Side-chain swaps in a minibinder against a GntR family regulator

The starting design was a 71-residue minibinder of three helices, for which modelling found no reliable position on its target, a GntR family transcriptional regulator from Bacillota. Nothing was measured in a laboratory: every structure was computed, and each effect was judged from the predicted interface.

Target sequence: MLFIDYHSRVPIYEQIKEQVIMLINTGVFKPGDRLPSIRNLSNELNINVNTIKRAFSELEHDGITFSAQGRGVFVSENPIGNKKVKSSALEGAKSILSSCKAKGVSKDEVVSLIDDIYSEDNSND

Starting binder sequence: SMTHLEFNRRVMDALNSPGWKEEIEALFERYMREQAGDGEDAAEARAKYREILRARMIRFGLMRARRLAQQ

Predicted starting complex, target first:
């Protein structure tokens, strides 16, 4: 059950990836489950097949899904996508922090910012 | 019955309304009933879909915020 905003600046292939990951994380798609076929999604959503192929290819590259030739695309038994998502987020953070260091931001200032960021979710309604 | 493409369109249209949460909830209830029917098996399926909708509501709110920022 995917929802596409055809007027969004977010590319459609990215919307598909995000929603597949969300459905896996909420337990709607379980390890070993078969994803809807590319053809069925194309017909249901009126989206070009190549756009759906890109989204599925990127999910597979990230280890979230796997292909069985002639049988379809399936949720991995150990979807390492959470690990890859975390690794990608940490690489992005590392890049930003390297820039901060180059600009003279001290380690103590960075740690203080981290403490502020991680405390916000528990302090507010 | 409503196709998935039409359901998607109506959900996206509802995002423009101040009452979008209630409209989307009603659309989900209608769509789930049309797909699953009305028996006791369908009641369990509808309860599962309500949990999914609750989890997705933050995502719908983000989609609405992106649309409003682009106007």
């Amino acid at each position: 059950m995917l929802f596409i905003d055809y007027h969004s600046r977010v590319p459609i292939y990215e919307q598909i990836k995000e929603q597949v990951i969300m459905l896996i994380n909420t337990g709607v798609f379980k390890p070993g489950d078969r994803l809807p076929s590319i053809r069925n999604l194309s017909n249901e959503l009126n989206i070009n097949v190549n756009t759906i192929k890109r989204a599925f290819s990127e999910l597979e590259h990230d280890g979230i899904t796997f292909s069985a030739q002639g049988r379809g695309v399936f949720v991995s038994e150990n979807p390492i996508g959470n690990k890859k998502v975390k690794s990608s987020a940490l690489e992005g953070a590392k890049s930003i922090l390297s820039s901060c260091k180059a600009k003279g931001v001290s380690k103590d200032e960075v740690v203080s910012l981290i403490d502020d960021i991680y405390s916000e979710d528990n302090s507010n309604d | 019955s409503m196709t998935h493409l039409e359901f998607n369109r109506r959900v996206m249209d509802a995002l423009n309304s101040p009452g979008w949460k209630e409209e989307i909830e009603a659309l989900f209830e209608r769509y789930m009933r049309e797909q699953a029917g009305d028996g006791e098996d369908a009641a369990e399926a509808r309860a599962k879909y309500r949990e999914i909708l609750r989890a997705r509501m933050i995502r719908f709110g983000l989609m609405r915020a992106r649309r409003l920022a682009q106007q």

Each design carried one or two swaps, chosen by a script, and was compared with its parent, the best design up to that point. Residues belong to the binder unless identified as the target's.

The first design carried V11Y, in helix 1, and its predicted binding was weaker. A small branched side chain had given way to a large aromatic one, but neither version docked convincingly, so no contact could account for the difference. The starting design remained the parent.

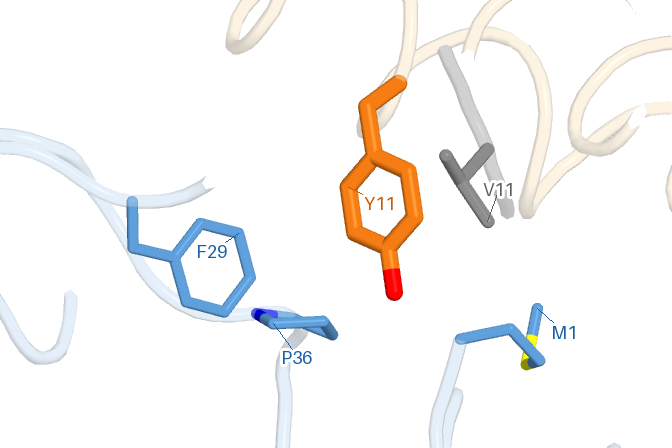
V11Y near target M1, F29 and P36, with the old binder laid onto the new pose, the old side chain in gray, the new one in orange and target residues in blue. Each close-up shows one of several predicted models, with close polar atoms joined by dashes; the description keeps to bonds found in a majority of the models.

R59Y and Q70E, made together in helix 3, greatly improved the modelled interface. The binder now took a defined position, with Y59 lying against target E18, Q19 and M22, and E70 against R9 in a target loop. A tyrosine ring can cover methionine and the aliphatic stems of polar side chains, which plausibly suited this helical patch, while glutamate complements arginine in charge. This design alone could not divide the credit, and both swaps passed into the new parent.

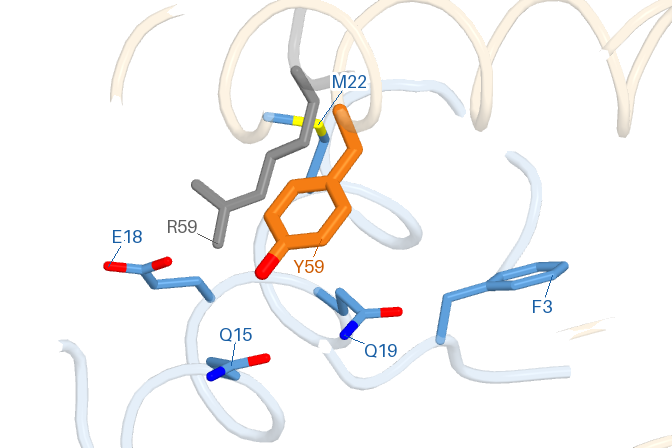
R59Y beside target F3, Q15, E18, Q19 and M22.

With F7L, in helix 1, predicted binding became stronger. The phenylalanine had touched target M1 and F3, whereas the leucine touched only F3, and M63 also lost its contact with target D5. These losses did not explain the gain, although a smaller hydrophobic side chain may have let the target's N-terminal segment settle more comfortably. L7 was carried forward.

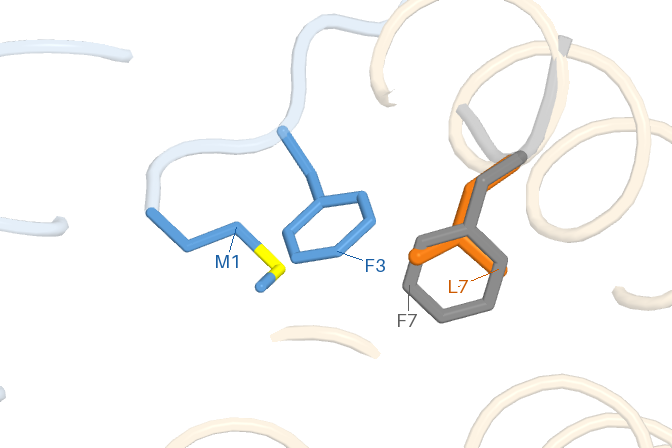
F7L with target M1 and F3, the old binder superimposed on the new pose.

E40P, in helix 3, left predicted binding essentially unchanged. Neither glutamate nor proline made lasting contact with the target, and a new contact between L5 and target Y6 brought no evident benefit. Proline often disrupts helices but appeared to be tolerated here. The parent kept E40.

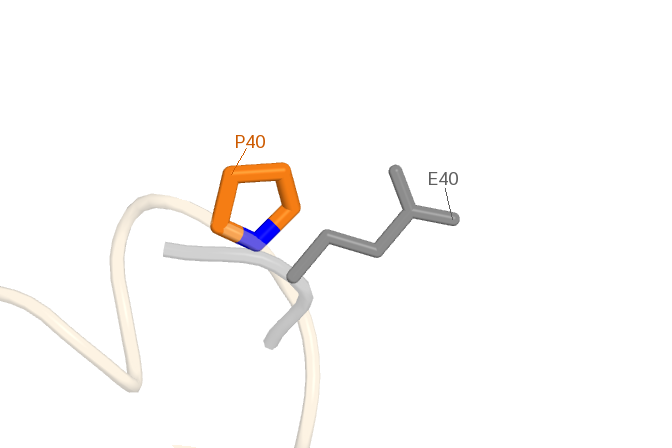
E40P, with the old binder laid onto the new pose and no target residue near enough to draw.

The modelled interface deteriorated with R66H, in helix 3. The arginine had rested against target V10 and formed a salt bridge with target E18, and histidine preserved only the V10 contact. Being shorter and mostly uncharged, it probably could not replace arginine as a partner for the carboxylate. The swap was discarded.

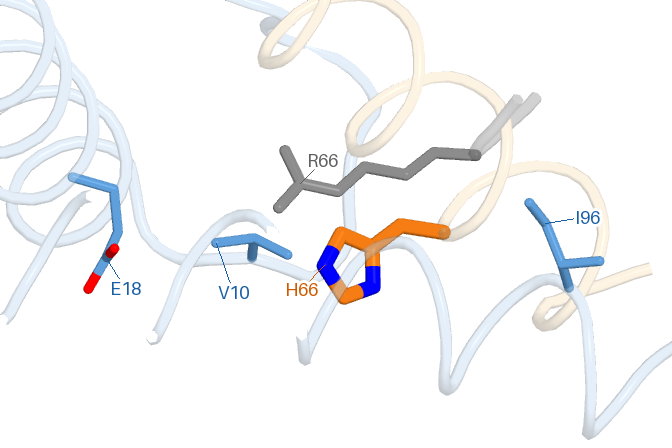
R66H with target V10, E18 and I96.

R66V, at the same position, also weakened predicted binding. Valine gave up both target V10 and the bridge to target E18, touching target I96 instead. Y59 lost a hydrogen bond to that same E18, while M63 regained target D5. Both replacements thus suggested a need for a long, positively charged side chain, and R66 stayed.

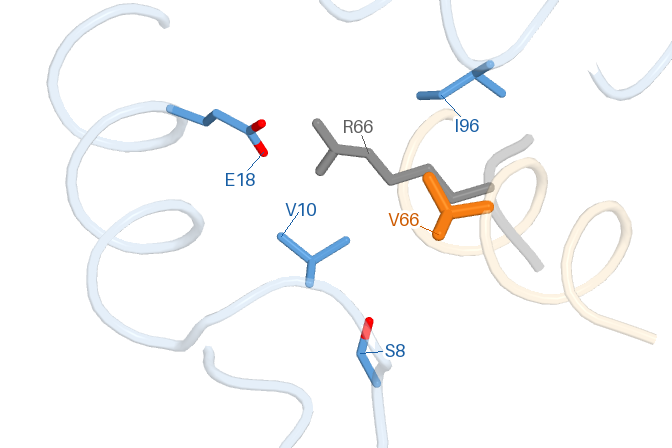
R66V with target S8, V10, E18 and I96.

Combining N8Y in helix 1 with E70T in helix 3 made predicted binding much weaker. Y8 retained the asparagine's contact with target F3 and its hydrogen bond to the backbone of target I4, and added target Y6, while the shorter T70 only grazed target R9. The binder shifted, however, and H4 lost its hydrogen bond to the backbone of target L2 along with its packing against target F3 and L45. New contacts from M12, I52 and M63 to target F3, V28 and D5, respectively, did not compensate. The bulky tyrosine may have displaced helix 1, but the swaps were not tested separately, and neither was kept.

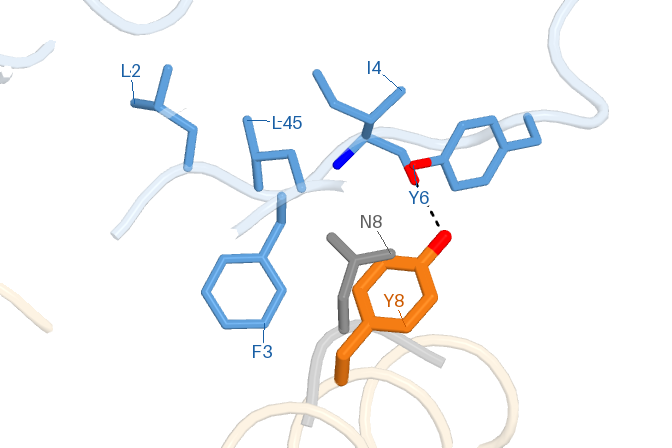
N8Y among target L2, F3, I4, Y6 and L45.

E25Y in helix 2, paired with F60R in helix 3, caused the modelled interface to deteriorate sharply. The binder could no longer be placed with any certainty. In the parent, E25 had no persistent target partner, whereas F60 lay against target F3. Replacing an aromatic contact with a charge was therefore the likelier cause, though a contribution from Y25 could not be excluded. The pair was rejected.

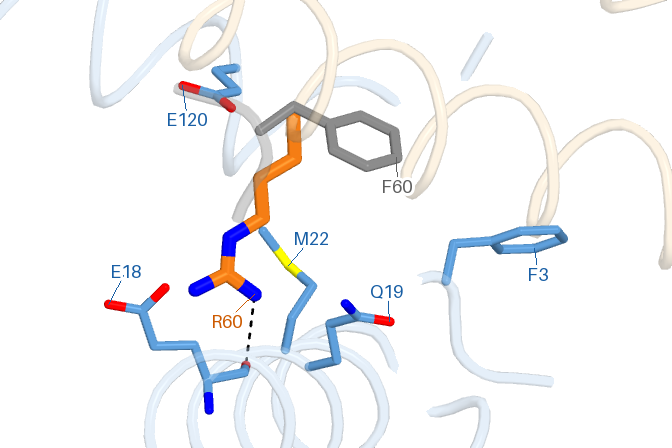
F60R with target F3, E18, Q19, M22 and E120.

A69G, near the end of helix 3, made no appreciable difference to predicted binding. Alanine had only brushed target S99, and glycine was just as loosely associated with target K103. The lost methyl group apparently contributed little, and the parent was retained.

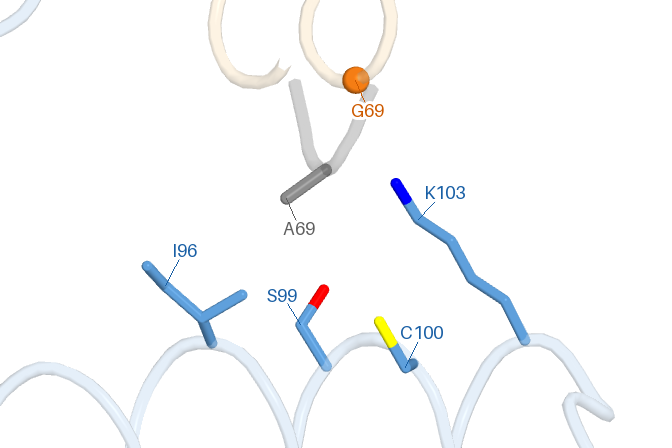
A69G near target I96, S99, C100 and K103.

A design joining N8Y to I58T, in helix 3, had far weaker predicted binding. Y8 contacted target F3, I4 and Y6 and kept the backbone hydrogen bond to I4, while T58 gave up the isoleucine's packing against target M22 and merely skimmed target D121. As in the earlier N8Y design, M12 and M63 gained contacts, but H4 lost its hold on target L2, F3 and L45. The repeated pattern implicated the shared tyrosine without proving it responsible: a larger residue can add contacts of its own while costing a neighbour better ones. Neither swap was adopted.

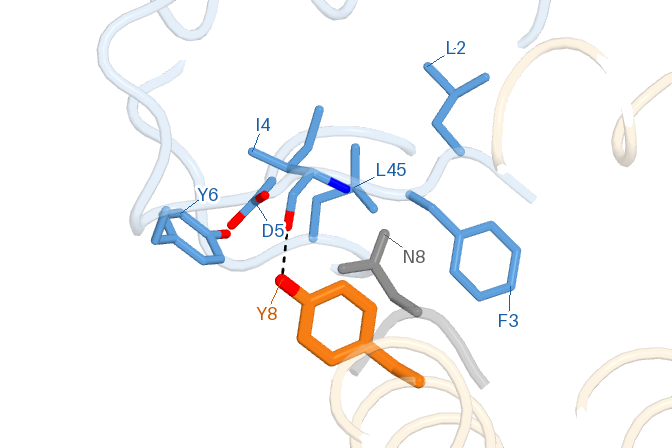
N8Y with target L2, F3, I4, D5, Y6 and L45.

Predicted binding was weaker after R64L, in helix 3. Neither side chain engaged the target consistently, so the contacts offered no explanation. The parent kept its arginine.

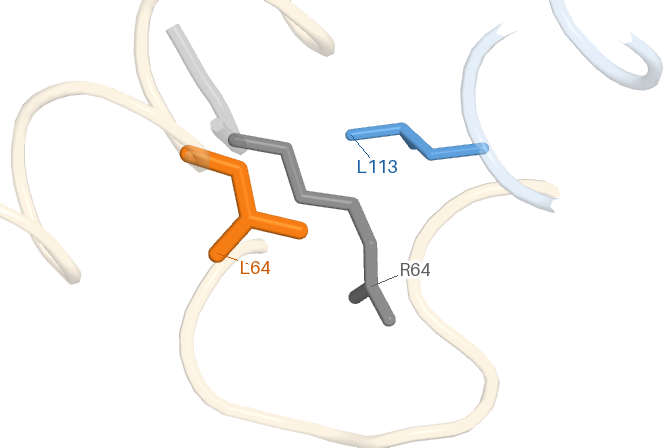
R64L with target L113.

Y59R restored the starting residue at that position, and the modelled interface deteriorated greatly. The tyrosine had hydrogen-bonded to target E18 while covering target E18, Q19 and M22; arginine offered only a salt bridge to E18. Other contacts rearranged, with R56 leaving target M1 for M22, I58 losing target M22, and L5 and M12 reaching target N46 and F3. This single swap established the importance of Y59, which was kept, and suggested that a charge pair could not replace the ring's broad packing.

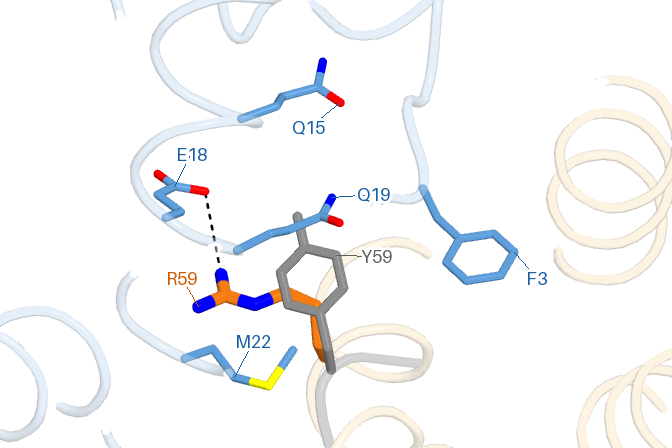
Y59R beside target F3, Q15, E18, Q19 and M22.

Y59L together with R66K gave weaker predicted binding. Leucine reached only target Q19 and had no hydroxyl to offer target E18. Lysine preserved the salt bridge to E18 but lost target V10. Each replacement thus did part of its predecessor's job, and either or both could have caused the decline. The parent stood.

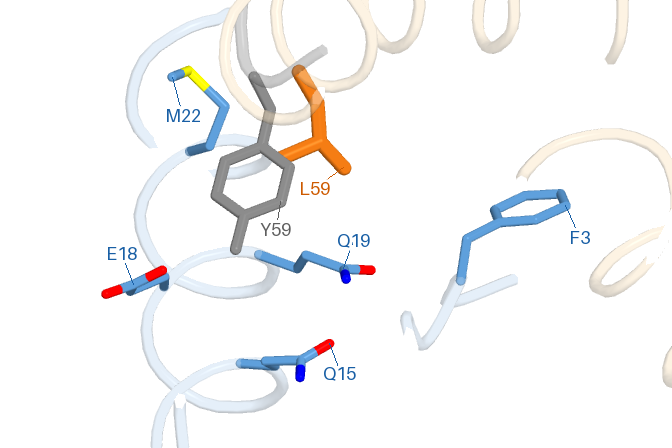
Y59L beside target F3, Q15, E18, Q19 and M22.

With I58F, the modelled interface was about as good as the parent's. Phenylalanine did not maintain the isoleucine's contact with target M22 or find another stable partner. Elsewhere, M12 gained target F3 and Y31 lost target M1. The swap was not kept, but packing from position 58 appeared dispensable, which added to the suspicion that N8Y had harmed the design containing I58T.

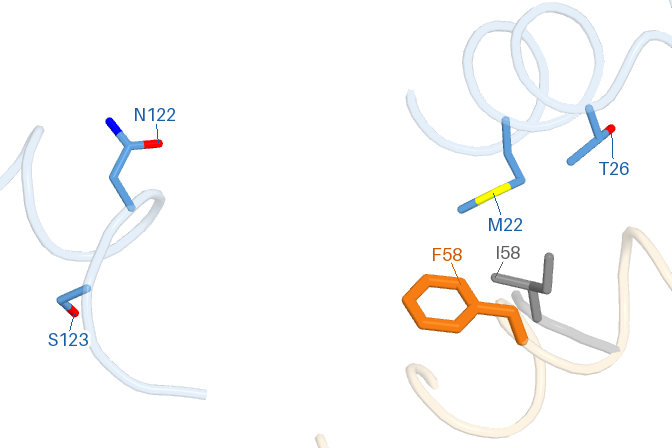
I58F near target M22, T26, N122 and S123.

The charge reversal E70R had little effect on predicted binding. Arginine still lay against target R9, although this brought two positive charges close together. Charge pairing at this end of helix 3 therefore seemed unimportant, pointing to Y59 as the main source of the earlier joint gain. E70 remained in the parent.

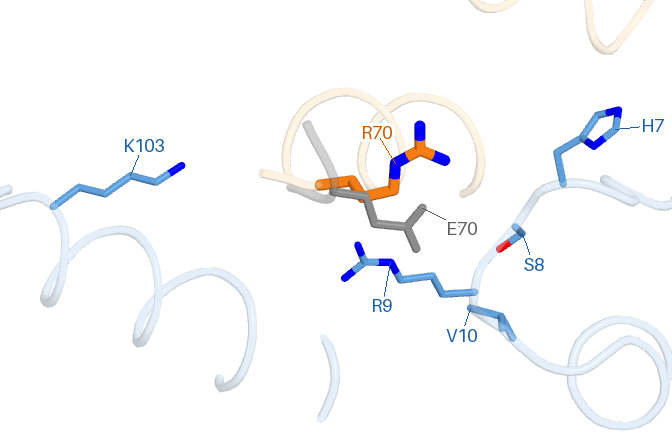
E70R with target H7, S8, R9, V10 and K103.

R64D weakened predicted binding. Aspartate, like arginine, had no regular target contact, but R56 lost its packing and backbone hydrogen bond at target M1 and moved against target Q19, while M63 touched target D5. Since both a hydrophobic and an acidic replacement had fared poorly, R64 may have acted indirectly, through the binder's fold or overall charge. It was retained.

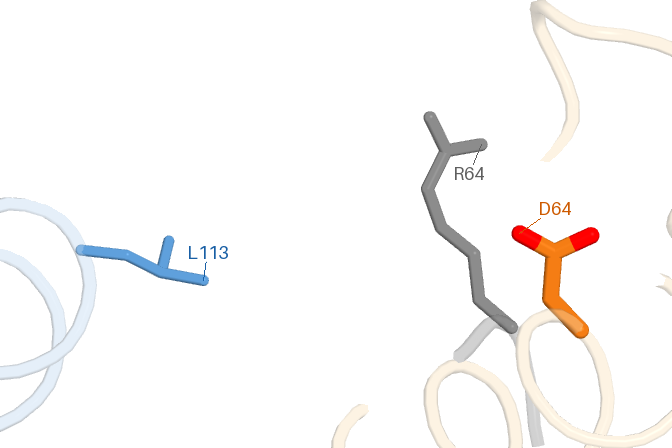
R64D with target L113.

Predicted binding held steady with E25L, in helix 2. Neither residue formed a lasting target contact, and the only addition was I52 against target V28. The swap was not carried forward, but this tolerance fitted the view that F60R had done the damage when paired with E25Y.

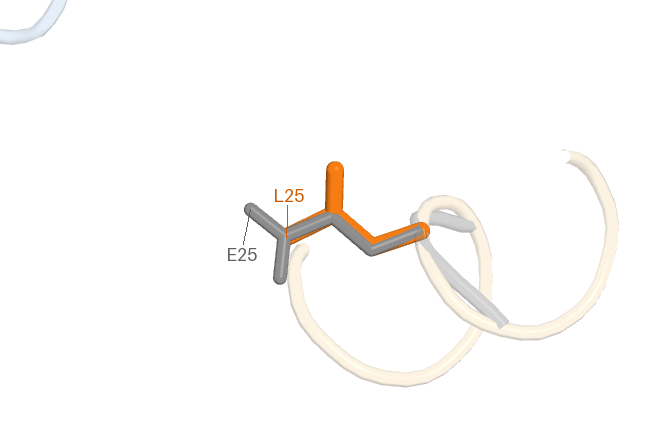
E25L, with the old binder superimposed on the new pose and no target residue close enough to show.

R56Q, in helix 3, improved the modelled interface. Glutamine kept the arginine's hydrogen bond to the backbone of target M1 and its contact with target F3, gave up packing against target M1 and L23, and added a hydrogen bond to target Q19. Elsewhere, H4 gained a hydrogen bond to target E44, N8 reached target L45 and F28 reached target M1, while H4 left target F3 and I58 left target M22. The shorter, neutral amide may have fitted better between the target's N-terminus and its helix. This design became the parent.

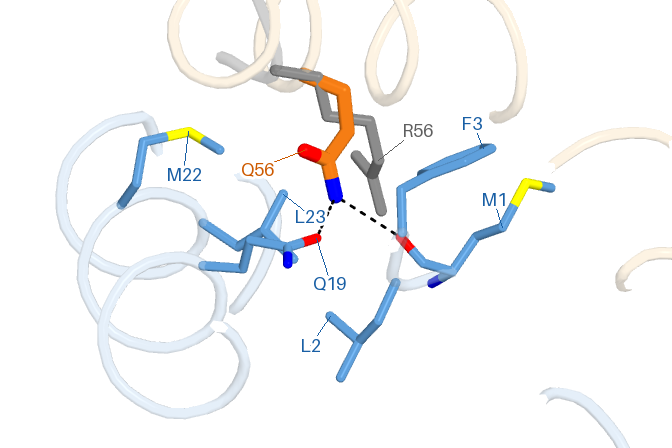
R56Q among target M1, L2, F3, Q19, M22 and L23.

When L62R and R67K were combined in helix 3, predicted binding was weaker. L62 had made no sustained target contact, and R62 scarcely reached target E18, while K67 preserved the arginine's salt bridge to target D5. The losses lay farther away: the hydrogen bond from H4 to target E44, the one from K48 to the backbone of target V28, and the packing of E51 against V28. They could not be assigned to either swap, and both were dropped.

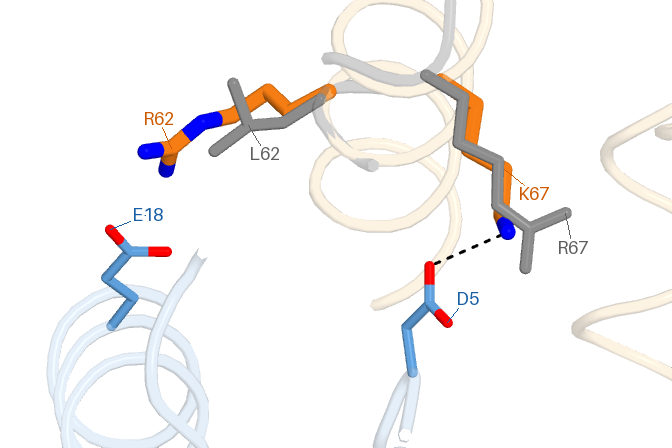
R67K and L62R with target D5 and E18.

The best design overall was therefore the one carrying F7L, R56Q, R59Y and Q70E. It had a confidently modelled interface and far stronger predicted binding than the starting design.

Final binder sequence: SMTHLELNRRVMDALNSPGWKEEIEALFERYMREQAGDGEDAAEARAKYREILRAQMIYFGLMRARRLAEQ

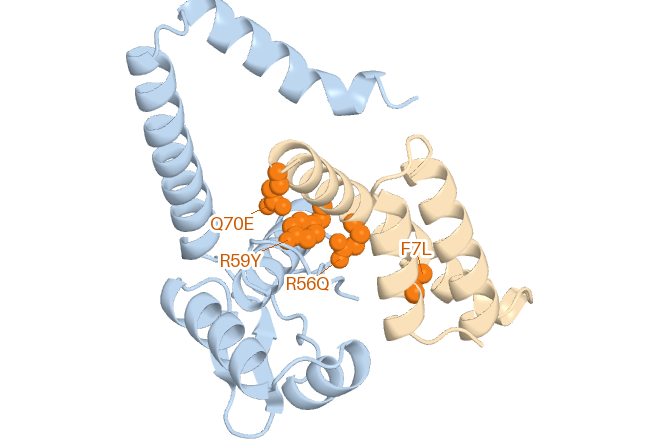
The whole final complex, with the target in pale blue, the binder in pale orange and the side chains that differ from the start as orange spheres.

The predictions favored a binder that enclosed the target's N-terminal segment while covering the neighbouring helix. Hydrophobic L7, V11, F28 and F60 surrounded target F3, with leucine preferred to phenylalanine at position 7, and F28, Y31, Y49 and I52 gathered around target M1. Polar H4, N8 and Q56 hydrogen-bonded to the segment's backbone, and glutamine, which also bonded to target Q19, was preferred to arginine at 56. Against the target helix, the predictions favored tyrosine at 59, for its ring and hydroxyl, and arginine at 66, which reached both target E18 and V10. R67 supplied a further salt bridge to target D5.

The changes to avoid were replacing Y59 with arginine, putting a shorter, uncharged residue at 66, and removing R64, despite its lack of a steady contact. Paired swaps also argued, less firmly, against a bulky ring at 8 and a charge at 60. Positions 25, 40, 58, 69 and 70 each tolerated the single swap tried there, with no gain in predicted binding.